# Antibody substitutions against ribosomal protein uL30

The binder, an antibody Fv, covers a patch of strands and neighbouring loops on large ribosomal subunit protein uL30 from an unclassified Acidobacteriota organism. Every structure and every effect on binding described here is computed, not measured.

Target sequence: MSAAKKKQKTLTIQQVKSGIGRPEKHKKVLKSLGFTRLNQVRELADAPQIRGQIGKIPHLVVILGEEDAK

Starting antibody: VH: EVQLVQSGRGLVRPGGSLRLSCAASGFTFSDTIMSWVRQGPGMGLEWVSTILNDGDSSYYVDSVKGRFTISRDNSKDTLFLHMTSLRAEDTAVYYCAKKAQDLPSPLVFDSWGQGTLVTVSS VL: DIVMTQSPSTLSASVGDRVTITCRASQSIKDDLAWYQQKPGKAPKLLMYKASNLHTGVPSRFSGSGSGTEFTLTISSLQTDDFATYYCQKPSLSGSTFGPGTKVEIK

Predicted starting complex, target first:
Amino acid sequence: MSAAKKKQKTLTIQQVKSGIGRPEKHKKVLKSLGFTRLNQVRELADAPQIRGQIGKIPHLVVILGEEDAK
Amino acid sequence: EVQLVQSGRGLVRPGGSLRLSCAASGFTFSDTIMSWVRQGPGMGLEWVSTILNDGDSSYYVDSVKGRFTISRDNSKDTLFLHMTSLRAEDTAVYYCAKKAQDLPSPLVFDSWGQGTLVTVSS
Amino acid sequence: DIVMTQSPSTLSASVGDRVTITCRASQSIKDDLAWYQQKPGKAPKLLMYKASNLHTGVPSRFSGSGSGTEFTLTISSLQTDDFATYYCQKPSLSGSTFGPGTKVEIK
């Protein structure tokens, strides 16, 4: 049962570099963001913890867009 | 060598329909975000639509929402724009463009098709 | 929605001149700005991304700077190949916005 819909912002992110040959901690960050393959695009809630994880691997993941929830 | 070869062209009346296509080669199409960008006569560039790698998400400029549909066939490495309810304001050269894959940057277009002129007039 | 503006709209210059083109965003876009060159009858070409990074194959006489709301593209010594229209872009999946363009003409 849904309550009143809440507006939430989303981030659309993409893995732009392979995790192969990268430190294990960077590979774990990729996995925690839900990436399983190069060039995959993910749409996630815009939250401080998600932005923090993206910030750990700015060479592997790029923010494509920031949108209000649809 | 990356190539984006556009087909389709049209002179249509207002209210008409047209389908543009863009055949891709020289890169892994199914891994690449694709867009359409148009340019009216003597005008600047206007982004029209973007489609994600697998085709599940699409984005449109407000002026074309409900009238244009972007689609892709990843088995044939082809991008499409299906345009309906065309208006005089849709007259432009339409470019397909691919997102740069390797850059640690937002959606920038490192390769473009040659353009397709669409003219909407009575 | 982010509005992009460019100045000047048209610029006349001679070979060898230093040329500066300005792009302004209606709100901060940090460094998320690209530059394109377009010649008549041709598709645009990517020149720069992330405000200051030169795209592969672009001559080093091109440079970009800026962050936040104001950005510049500079051609240190204009060549005949550089007479074209230049567009800035705020990249986005939805609402990607181009500036209106700056035409660089031969004086």
């Amino acid at each position: 049962m849904s309550a009143a819909k809440k507006k939430q912002k989303t981030l659309t992110i993409q893995q732009v570099k392979s995790g192969i040959g990268r430190p294990e901690k960077h590979k774990k960050v990729l996995k925690s963001l839900g990436f399983t393959r190069l060039n995959q695009v993910r749409e996630l809630a815009d939250a401080p913890q998600i932005r923090g994880q993206i910030g750990k691997i700015p060479h592997l993941v790029v923010i494509l867009g920031e949108e209000d929830a649809k | 060598e990356v190539q984006l070869v556009q087909s389709g062209r049209g002179l249509v009346r207002p209210g008409g329909s047209l389908r543009l296509s863009c055949a891709a080669s020289g890169f892994t199409f199914s891994d690449t975000i694709m867009s359409w960008v148009r340019q009216g006569p003597g005008m600047g560039l206007e982004w029209v639509s973007t489609i994600l790698n697998d085709g599940d998400s699409s984005y449109y400029v407000d002026s074309v929402k409900g009238r244009f549909t972007i689609s892709r066939d990843n088995s044939k490495d082809t991008l499409f724009l299906h345009m309906t309810s065309l208006r005089a304001e849709d007259t432009a050269v339409y470019y397909c463009a691919k997102k740069a894959q390797d850059l640690p940057s937002p959606l920038v277009f490192d390769s473009w098709g040659q353009g397709t002129l669409v003219t909407v007039s009575s | 929605d982010i509005v992009m503006t460019q100045s000047p709209s048209t610029l006349s210059a001679s070979v060898g001149d230093r040329v500066t083109i300005t792009c302004r965003a209606s709100q901060s876009i940090k460094d998320d700005l690209a530059w394109y060159q377009q010649k008549p009858g041709k598709a645009p070409k990517l020149l720069m991304y992330k405000a200051s990074n030169l795209h592969t194959g672009v001559p080093s006489r091109f440079s970009g700077s800026g962050s936040g709301t104001e950005f510049t593209l500079t051609i240190s010594s204009l060549q005949t190949d550089d007479f074209a229209t230049y567009y800035c872009q705020k990249p986005s999946l939805s609402g990607s916005t181009f500036g209106p363009g700056t035409k660089v003409e031969i004086k």

Residues are numbered sequentially along each chain, not by an antibody numbering scheme. At the start, heavy-chain Asp31 and Ile33 rest against target Asn39 and Val41, respectively. Heavy-chain Asn53 hydrogen-bonds to the backbone of target Asn39, while heavy-chain Lys99 bonds to target Gln14 and lies against Leu64. Light-chain Leu93 meets target Thr12 and Leu64, and light-chain Ser94 hydrogen-bonds to target Glu67.

Each round modifies the current lead, initially this antibody.

## Round 1: heavy-chain N53Q, D102R and P106F

Explain whether this variant is predicted to gain or lose affinity compared with the current lead.

Result: It loses predicted affinity, so the lead stays.

In CDR-H2, Gln53 trades the backbone hydrogen bond with target Asn39 for contact with Gln40 and Val41. In CDR-H3, Arg102 loses a faint contact with target Val16 and Lys17, and Phe106 lies against target Gln14 and Leu64, where proline skimmed Val62 and Ile63. The antibody docks differently, so these new contacts may reflect a less favourable overall fit.

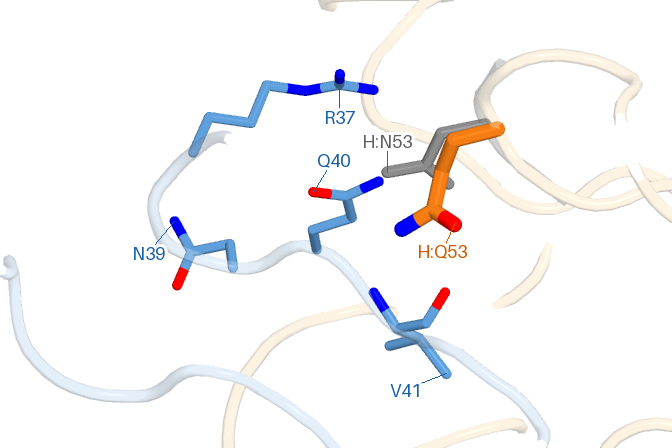
Heavy-chain N53Q near target Asn39, Gln40 and Val41, with the old binder laid onto the new pose (old side chain gray, new orange, target blue). The close-ups each come from a single predicted structure, whose polar contacts are dashed; a bond that most other predictions lack is treated as absent in the text.

## Round 2: heavy-chain S105Y and light-chain L93V

Does this variant show enhanced predicted affinity over the current lead?

Result: No, it is greatly diminished.

The variant cannot be placed reliably on the target. Heavy-chain Ser105 only grazes target Val62, whereas light-chain Leu93, in CDR-L3, sits against Thr12 and Leu64. Tyrosine may be too bulky, valine too short, or both.

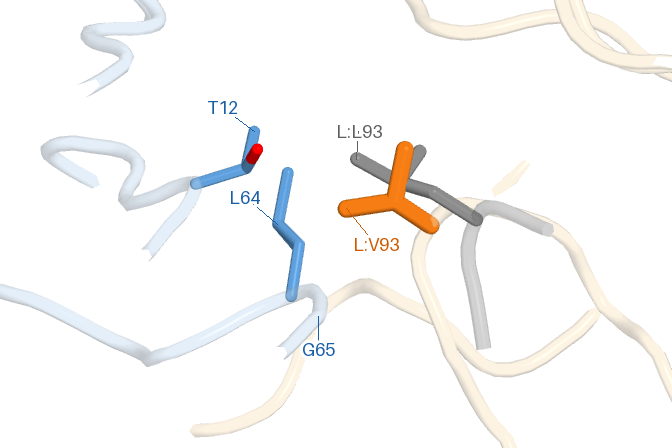
Light-chain L93V near target Thr12, Leu64 and Gly65, with the variant laid onto the earlier pose.

## Round 3: heavy-chain L52K, light-chain S92R and S94M

Choose one label for the predicted effect: beneficial, detrimental or neutral.

Result: Detrimental.

No dependable binding arrangement emerges. Heavy-chain Leu52 and light-chain Ser92 lightly touch target Val41 and Leu64, so lysine and arginine would bring charge near hydrophobic side chains. Methionine also lacks the hydroxyl with which light-chain Ser94 bonds to target Glu67. Any of these could contribute.

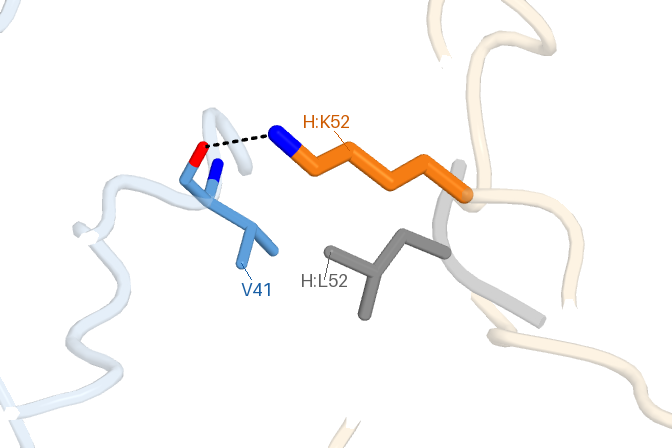
Heavy-chain L52K beside target Val41.

## Round 4: heavy-chain D102Q and light-chain S92L

How is predicted binding affected by this pair?

Result: Positively, and the variant becomes the current lead.

Heavy-chain Asp102 only brushes target Val16 and Lys17. Gln102 hydrogen-bonds to Lys17 through a backbone contact and rests against Leu38, suggesting that a longer, neutral side chain settles better here. Light-chain Leu92, like serine, only grazes target Leu64. The contacts point toward glutamine, but neither substitution is tested alone.

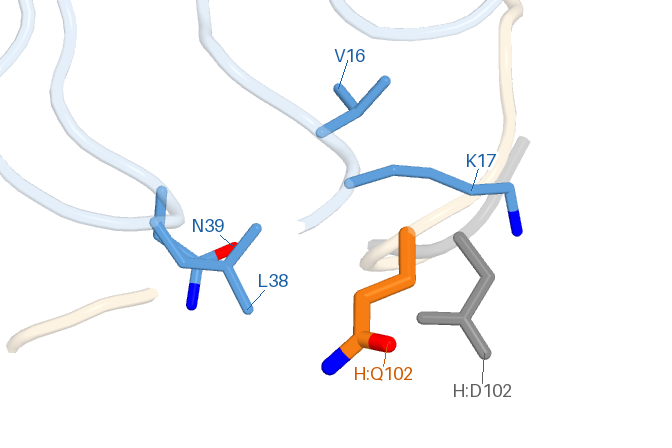
Heavy-chain D102Q with target Val16, Lys17, Leu38 and Asn39.

## Round 5: heavy-chain P106I and light-chain S94E

Is this variant expected to gain or lose affinity against the current lead?

Result: It loses a great deal of predicted affinity.

Its position on the target becomes uncertain. In the lead, heavy-chain Pro106 lies against target Val62, and light-chain Ser94 has no stable partner. Removing proline's rigid ring may loosen CDR-H3, while glutamate could be repelled by target Glu66 and Glu67.

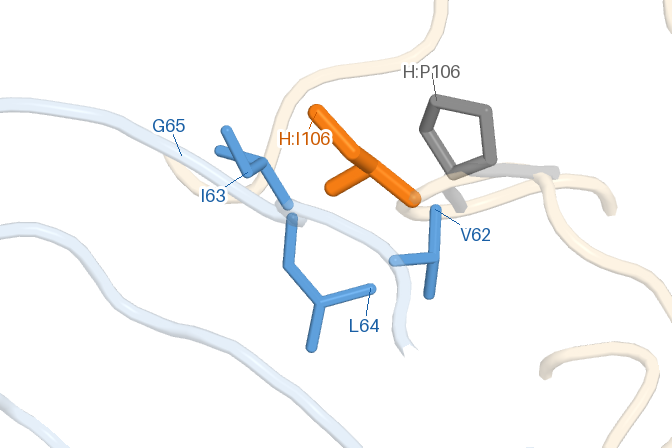
Heavy-chain P106I near target Val62, Ile63 and Leu64, with the variant laid onto the earlier pose.

## Round 6: heavy-chain N53M and L103Y

Is modelled affinity enhanced over the current lead?

Result: No, it is comparable, and the lead stays.

Met53 replaces the hydrogen bond to target Asn39 with packing against Asn39 and Val41. Tyr103, like leucine, just reaches target Val16. Elsewhere, heavy-chain Ile33 loses target Val41, and heavy-chain Ser57 loses a hydrogen bond to target Glu43. Gains and losses may cancel.

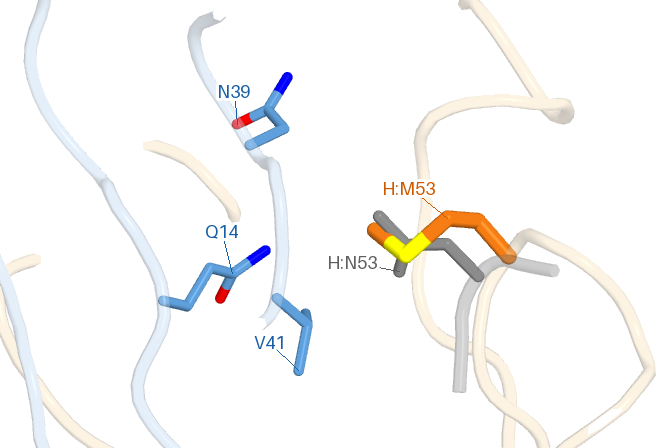
Heavy-chain N53M with target Gln14, Asn39 and Val41.

## Round 7: heavy-chain S57K and S105F

Is the predicted effect beneficial, detrimental or neutral?

Result: Detrimental.

Lys57 turns serine's hydrogen bond with target Glu43 into a salt bridge, but heavy-chain Tyr59 loses its own bond to that glutamate. Phe105 remains as marginal to target Val62 as serine was. An exposed salt bridge may not repay the loss of a neighbouring bond, and the added ring finds little to grip.

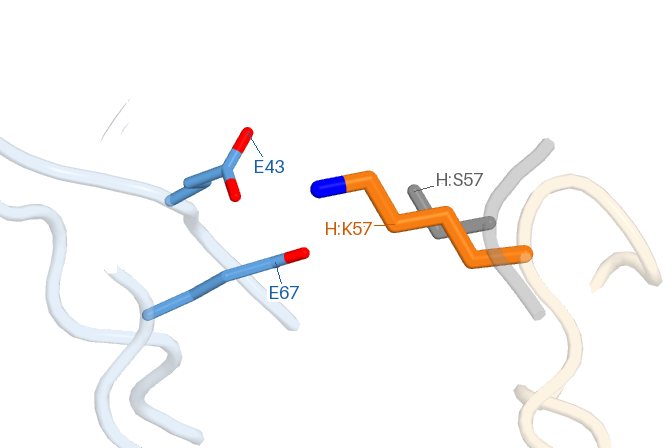
Heavy-chain S57K with target Glu43 and Glu67.

## Round 8: heavy-chain Q102L and S105W

How does computed binding respond to these substitutions?

Result: Very negatively.

No trustworthy complex is obtained. Leucine removes the polar side chain of Gln102, the residue engaging target Lys17 and Leu38. Tryptophan replaces the small Ser105 near target Val62. Every aromatic tried at 105 accompanies a predicted loss, hinting at limited room, though each comes with another substitution.

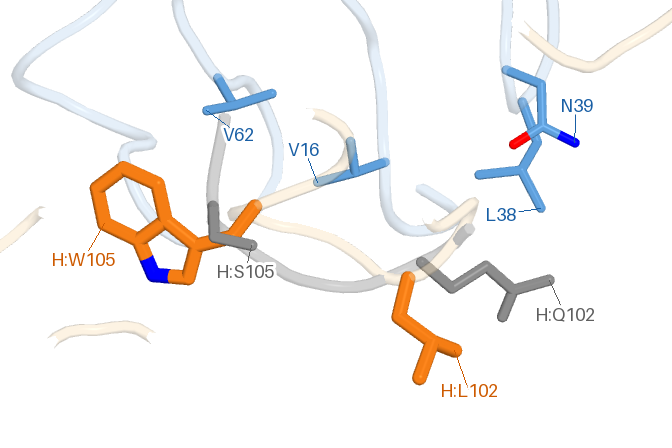
Heavy-chain Q102L and S105W near target Val16, Leu38, Asn39 and Val62, with the variant laid onto the earlier pose.

## Round 9: heavy-chain D56S and light-chain L92Y

Explain whether predicted affinity rises or falls relative to the current lead.

Result: It rises, and both substitutions are carried forward.

Heavy-chain Asp56 has no lasting contact, while Ser56 comes just within reach of target Glu43. Light-chain Tyr92 skims target Ile63 as well as Leu64. Such light contacts explain little, although removing a negative charge near Glu43 plausibly eases repulsion.

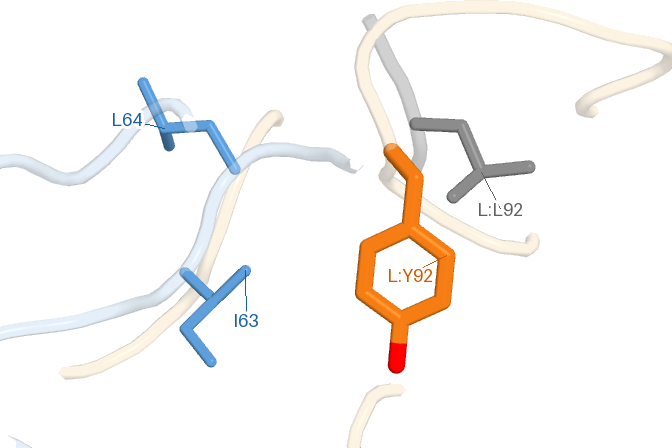
Light-chain L92Y beside target Ile63 and Leu64.

## Round 10: heavy-chain S57G, L103A and P106V

Does this variant improve on the current lead's predicted affinity?

Result: No, it falls sharply.

The docking is unreliable. Glycine removes the hydroxyl of Ser57, which bonds to target Glu43. Alanine shortens Leu103 near target Val16, and valine replaces Pro106, which now lies against target Leu64. Lost contacts and floppier loops are both plausible causes.

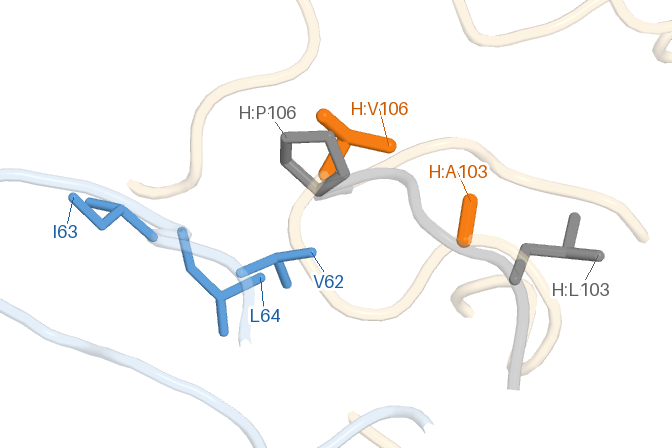
Heavy-chain P106V and L103A near target Val62, Ile63 and Leu64, with the variant laid onto the earlier pose.

## Round 11: light-chain L93V and S94K

Which label fits the prediction: beneficial, detrimental or neutral?

Result: Detrimental.

Val93 keeps leucine's packing and backbone-to-backbone hydrogen bond with target Leu64 but no longer reaches Thr12. Lys94 gives up serine's hydrogen bond to target Glu67 and only brushes Glu66 and Glu67. Placing opposite charges near each other does not guarantee a salt bridge.

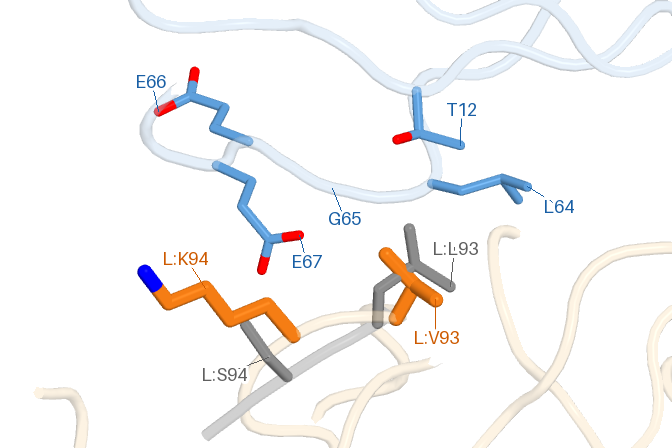
Light-chain L93V and S94K with target Thr12, Leu64, Glu66 and Glu67.

## Round 12: heavy-chain L103I and P104L

How is modelled binding affected by this pair?

Result: Positively, making this the current lead.

Ile103 keeps the same faint contact with target Val16. Where Pro104 only skirts target Val16 and Val62, Leu104 nestles against Val16 and His59. Its longer hydrophobic side chain probably covers this patch better, though isoleucine may share the credit.

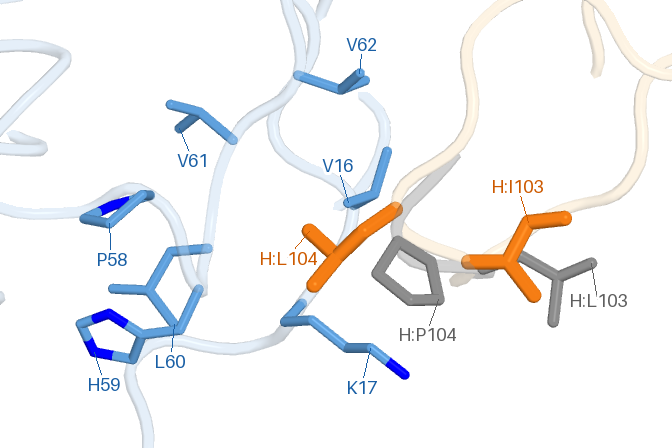
Heavy-chain P104L and L103I with target Val16, His59 and Val62.

## Round 13: heavy-chain N53D and light-chain Y92L

Does this variant gain or lose predicted affinity compared with the current lead?

Result: It loses heavily.

No convincing placement is found. Heavy-chain Asn53 bonds to the backbone of target Asn39, and aspartate lacks its side-chain hydrogen-bond donor. Light-chain Tyr92 only grazes target Leu64, and leucine served there in an earlier lead, so the size of the loss is hard to explain.

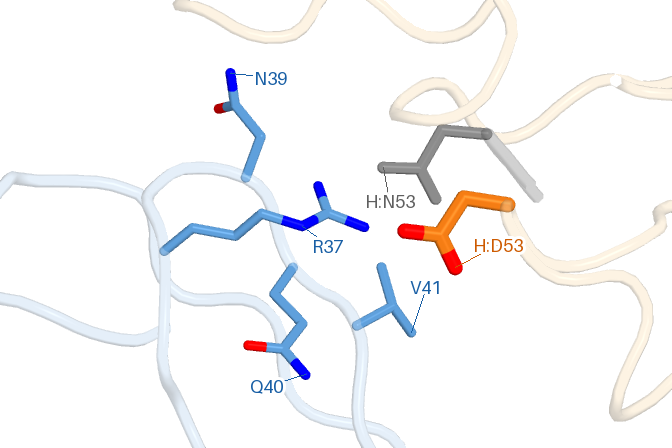
Heavy-chain N53D with target Arg37, Asn39, Gln40 and Val41.

## Round 14: heavy-chain N53D, D54T and L107V

Does this variant show enhanced predicted affinity over the current lead?

Result: Yes, enhanced, and all three substitutions are kept.

Asp53 gives up the bond to target Asn39 and leans on Val41. Position 54 has no stable contact before or after, and Val107 gains a slight touch on target Leu64. New hydrogen bonds appear elsewhere: heavy-chain Asp31, Ser56 and Gln101 bond to target Asn39, Glu43 and Gln14, respectively.

N53D thus depends on context. Removing the adjacent charge at 54, or keeping light-chain Tyr92, may accommodate it here.

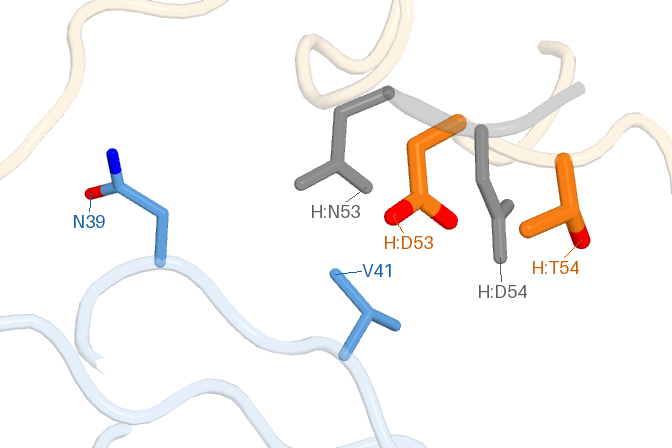
Heavy-chain N53D and D54T near target Asn39 and Val41.

## Round 15: heavy-chain L52F and S57T

Choose beneficial, detrimental or neutral for the computed effect.

Result: Strongly detrimental.

The antibody has no well-defined seat on the target. In the lead, Leu52 fits against target Thr12, Val41 and Glu43, and Ser57 bonds to Glu43. Threonine keeps a hydroxyl, but both substitutions add bulk to what may be a snug region.

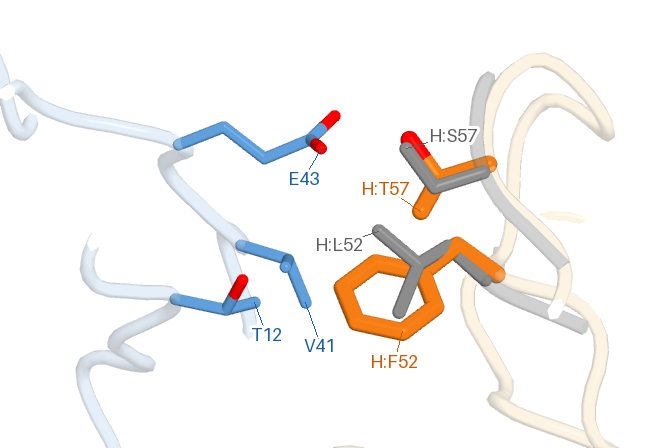
Heavy-chain L52F and S57T near target Thr12, Val41 and Glu43, with the variant laid onto the earlier pose.

## Round 16: heavy-chain L52A and D53Y

How is predicted binding affected by these substitutions?

Result: Negatively, by a wide margin.

Again the complex cannot be modelled with confidence. Alanine would surrender much of Leu52's contact with target Thr12, Val41 and Glu43, while tyrosine may crowd Val41, where Asp53 rests.

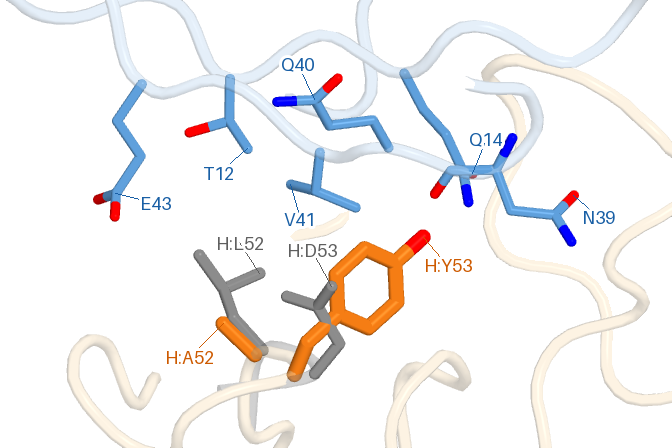
Heavy-chain D53Y and L52A near target Thr12, Asn39, Val41 and Glu43, with the variant laid onto the earlier pose.

## The final design

The round 14 variant is the best overall, with a confidently modelled interface and far better predicted binding than the start. It carries heavy-chain N53D, D54T, D56S, D102Q, L103I, P104L and L107V, plus light-chain S92Y.

Final sequence: VH: EVQLVQSGRGLVRPGGSLRLSCAASGFTFSDTIMSWVRQGPGMGLEWVSTILDTGSSSYYVDSVKGRFTISRDNSKDTLFLHMTSLRAEDTAVYYCAKKAQQILSPVVFDSWGQGTLVTVSS VL: DIVMTQSPSTLSASVGDRVTITCRASQSIKDDLAWYQQKPGKAPKLLMYKASNLHTGVPSRFSGSGSGTEFTLTISSLQTDDFATYYCQKPYLSGSTFGPGTKVEIK

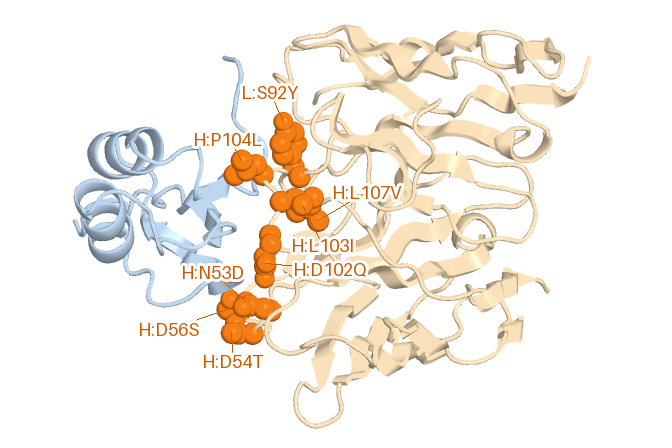
The whole final complex, with the target pale blue, the binder pale orange and side chains that differ from the start as orange spheres.

## What this target wants from a binder

The predictions favour medium-sized hydrophobic side chains over the target's strands and adjoining loops. Heavy-chain Ile33 and Leu52 cover target Val41, Leu104 meets Val16, His59 and Val62, and Pro106 meets Val62 and Leu64. Light-chain Leu93 spans target Thr12 and Leu64 and pairs with the Leu64 backbone.

Polar target residues suit matching hydrogen-bond partners: small heavy-chain serines at 56 and 57 for Glu43, Lys99 and Gln101 for Gln14, and Asp31 and Gln102 for Asn39. At the target's acidic tail, light-chain Lys90 and Lys30 form salt bridges with Glu66 and Glu67, respectively, while light-chain Tyr92 lies against Gly65 and Glu66.

The predictions discourage replacing heavy-chain Leu52, Ser57 or Pro106, putting aromatics at heavy-chain 105, shortening light-chain Leu93, and lengthening light-chain Ser94. Because substitutions always come in groups, these are recurring patterns rather than isolated effects.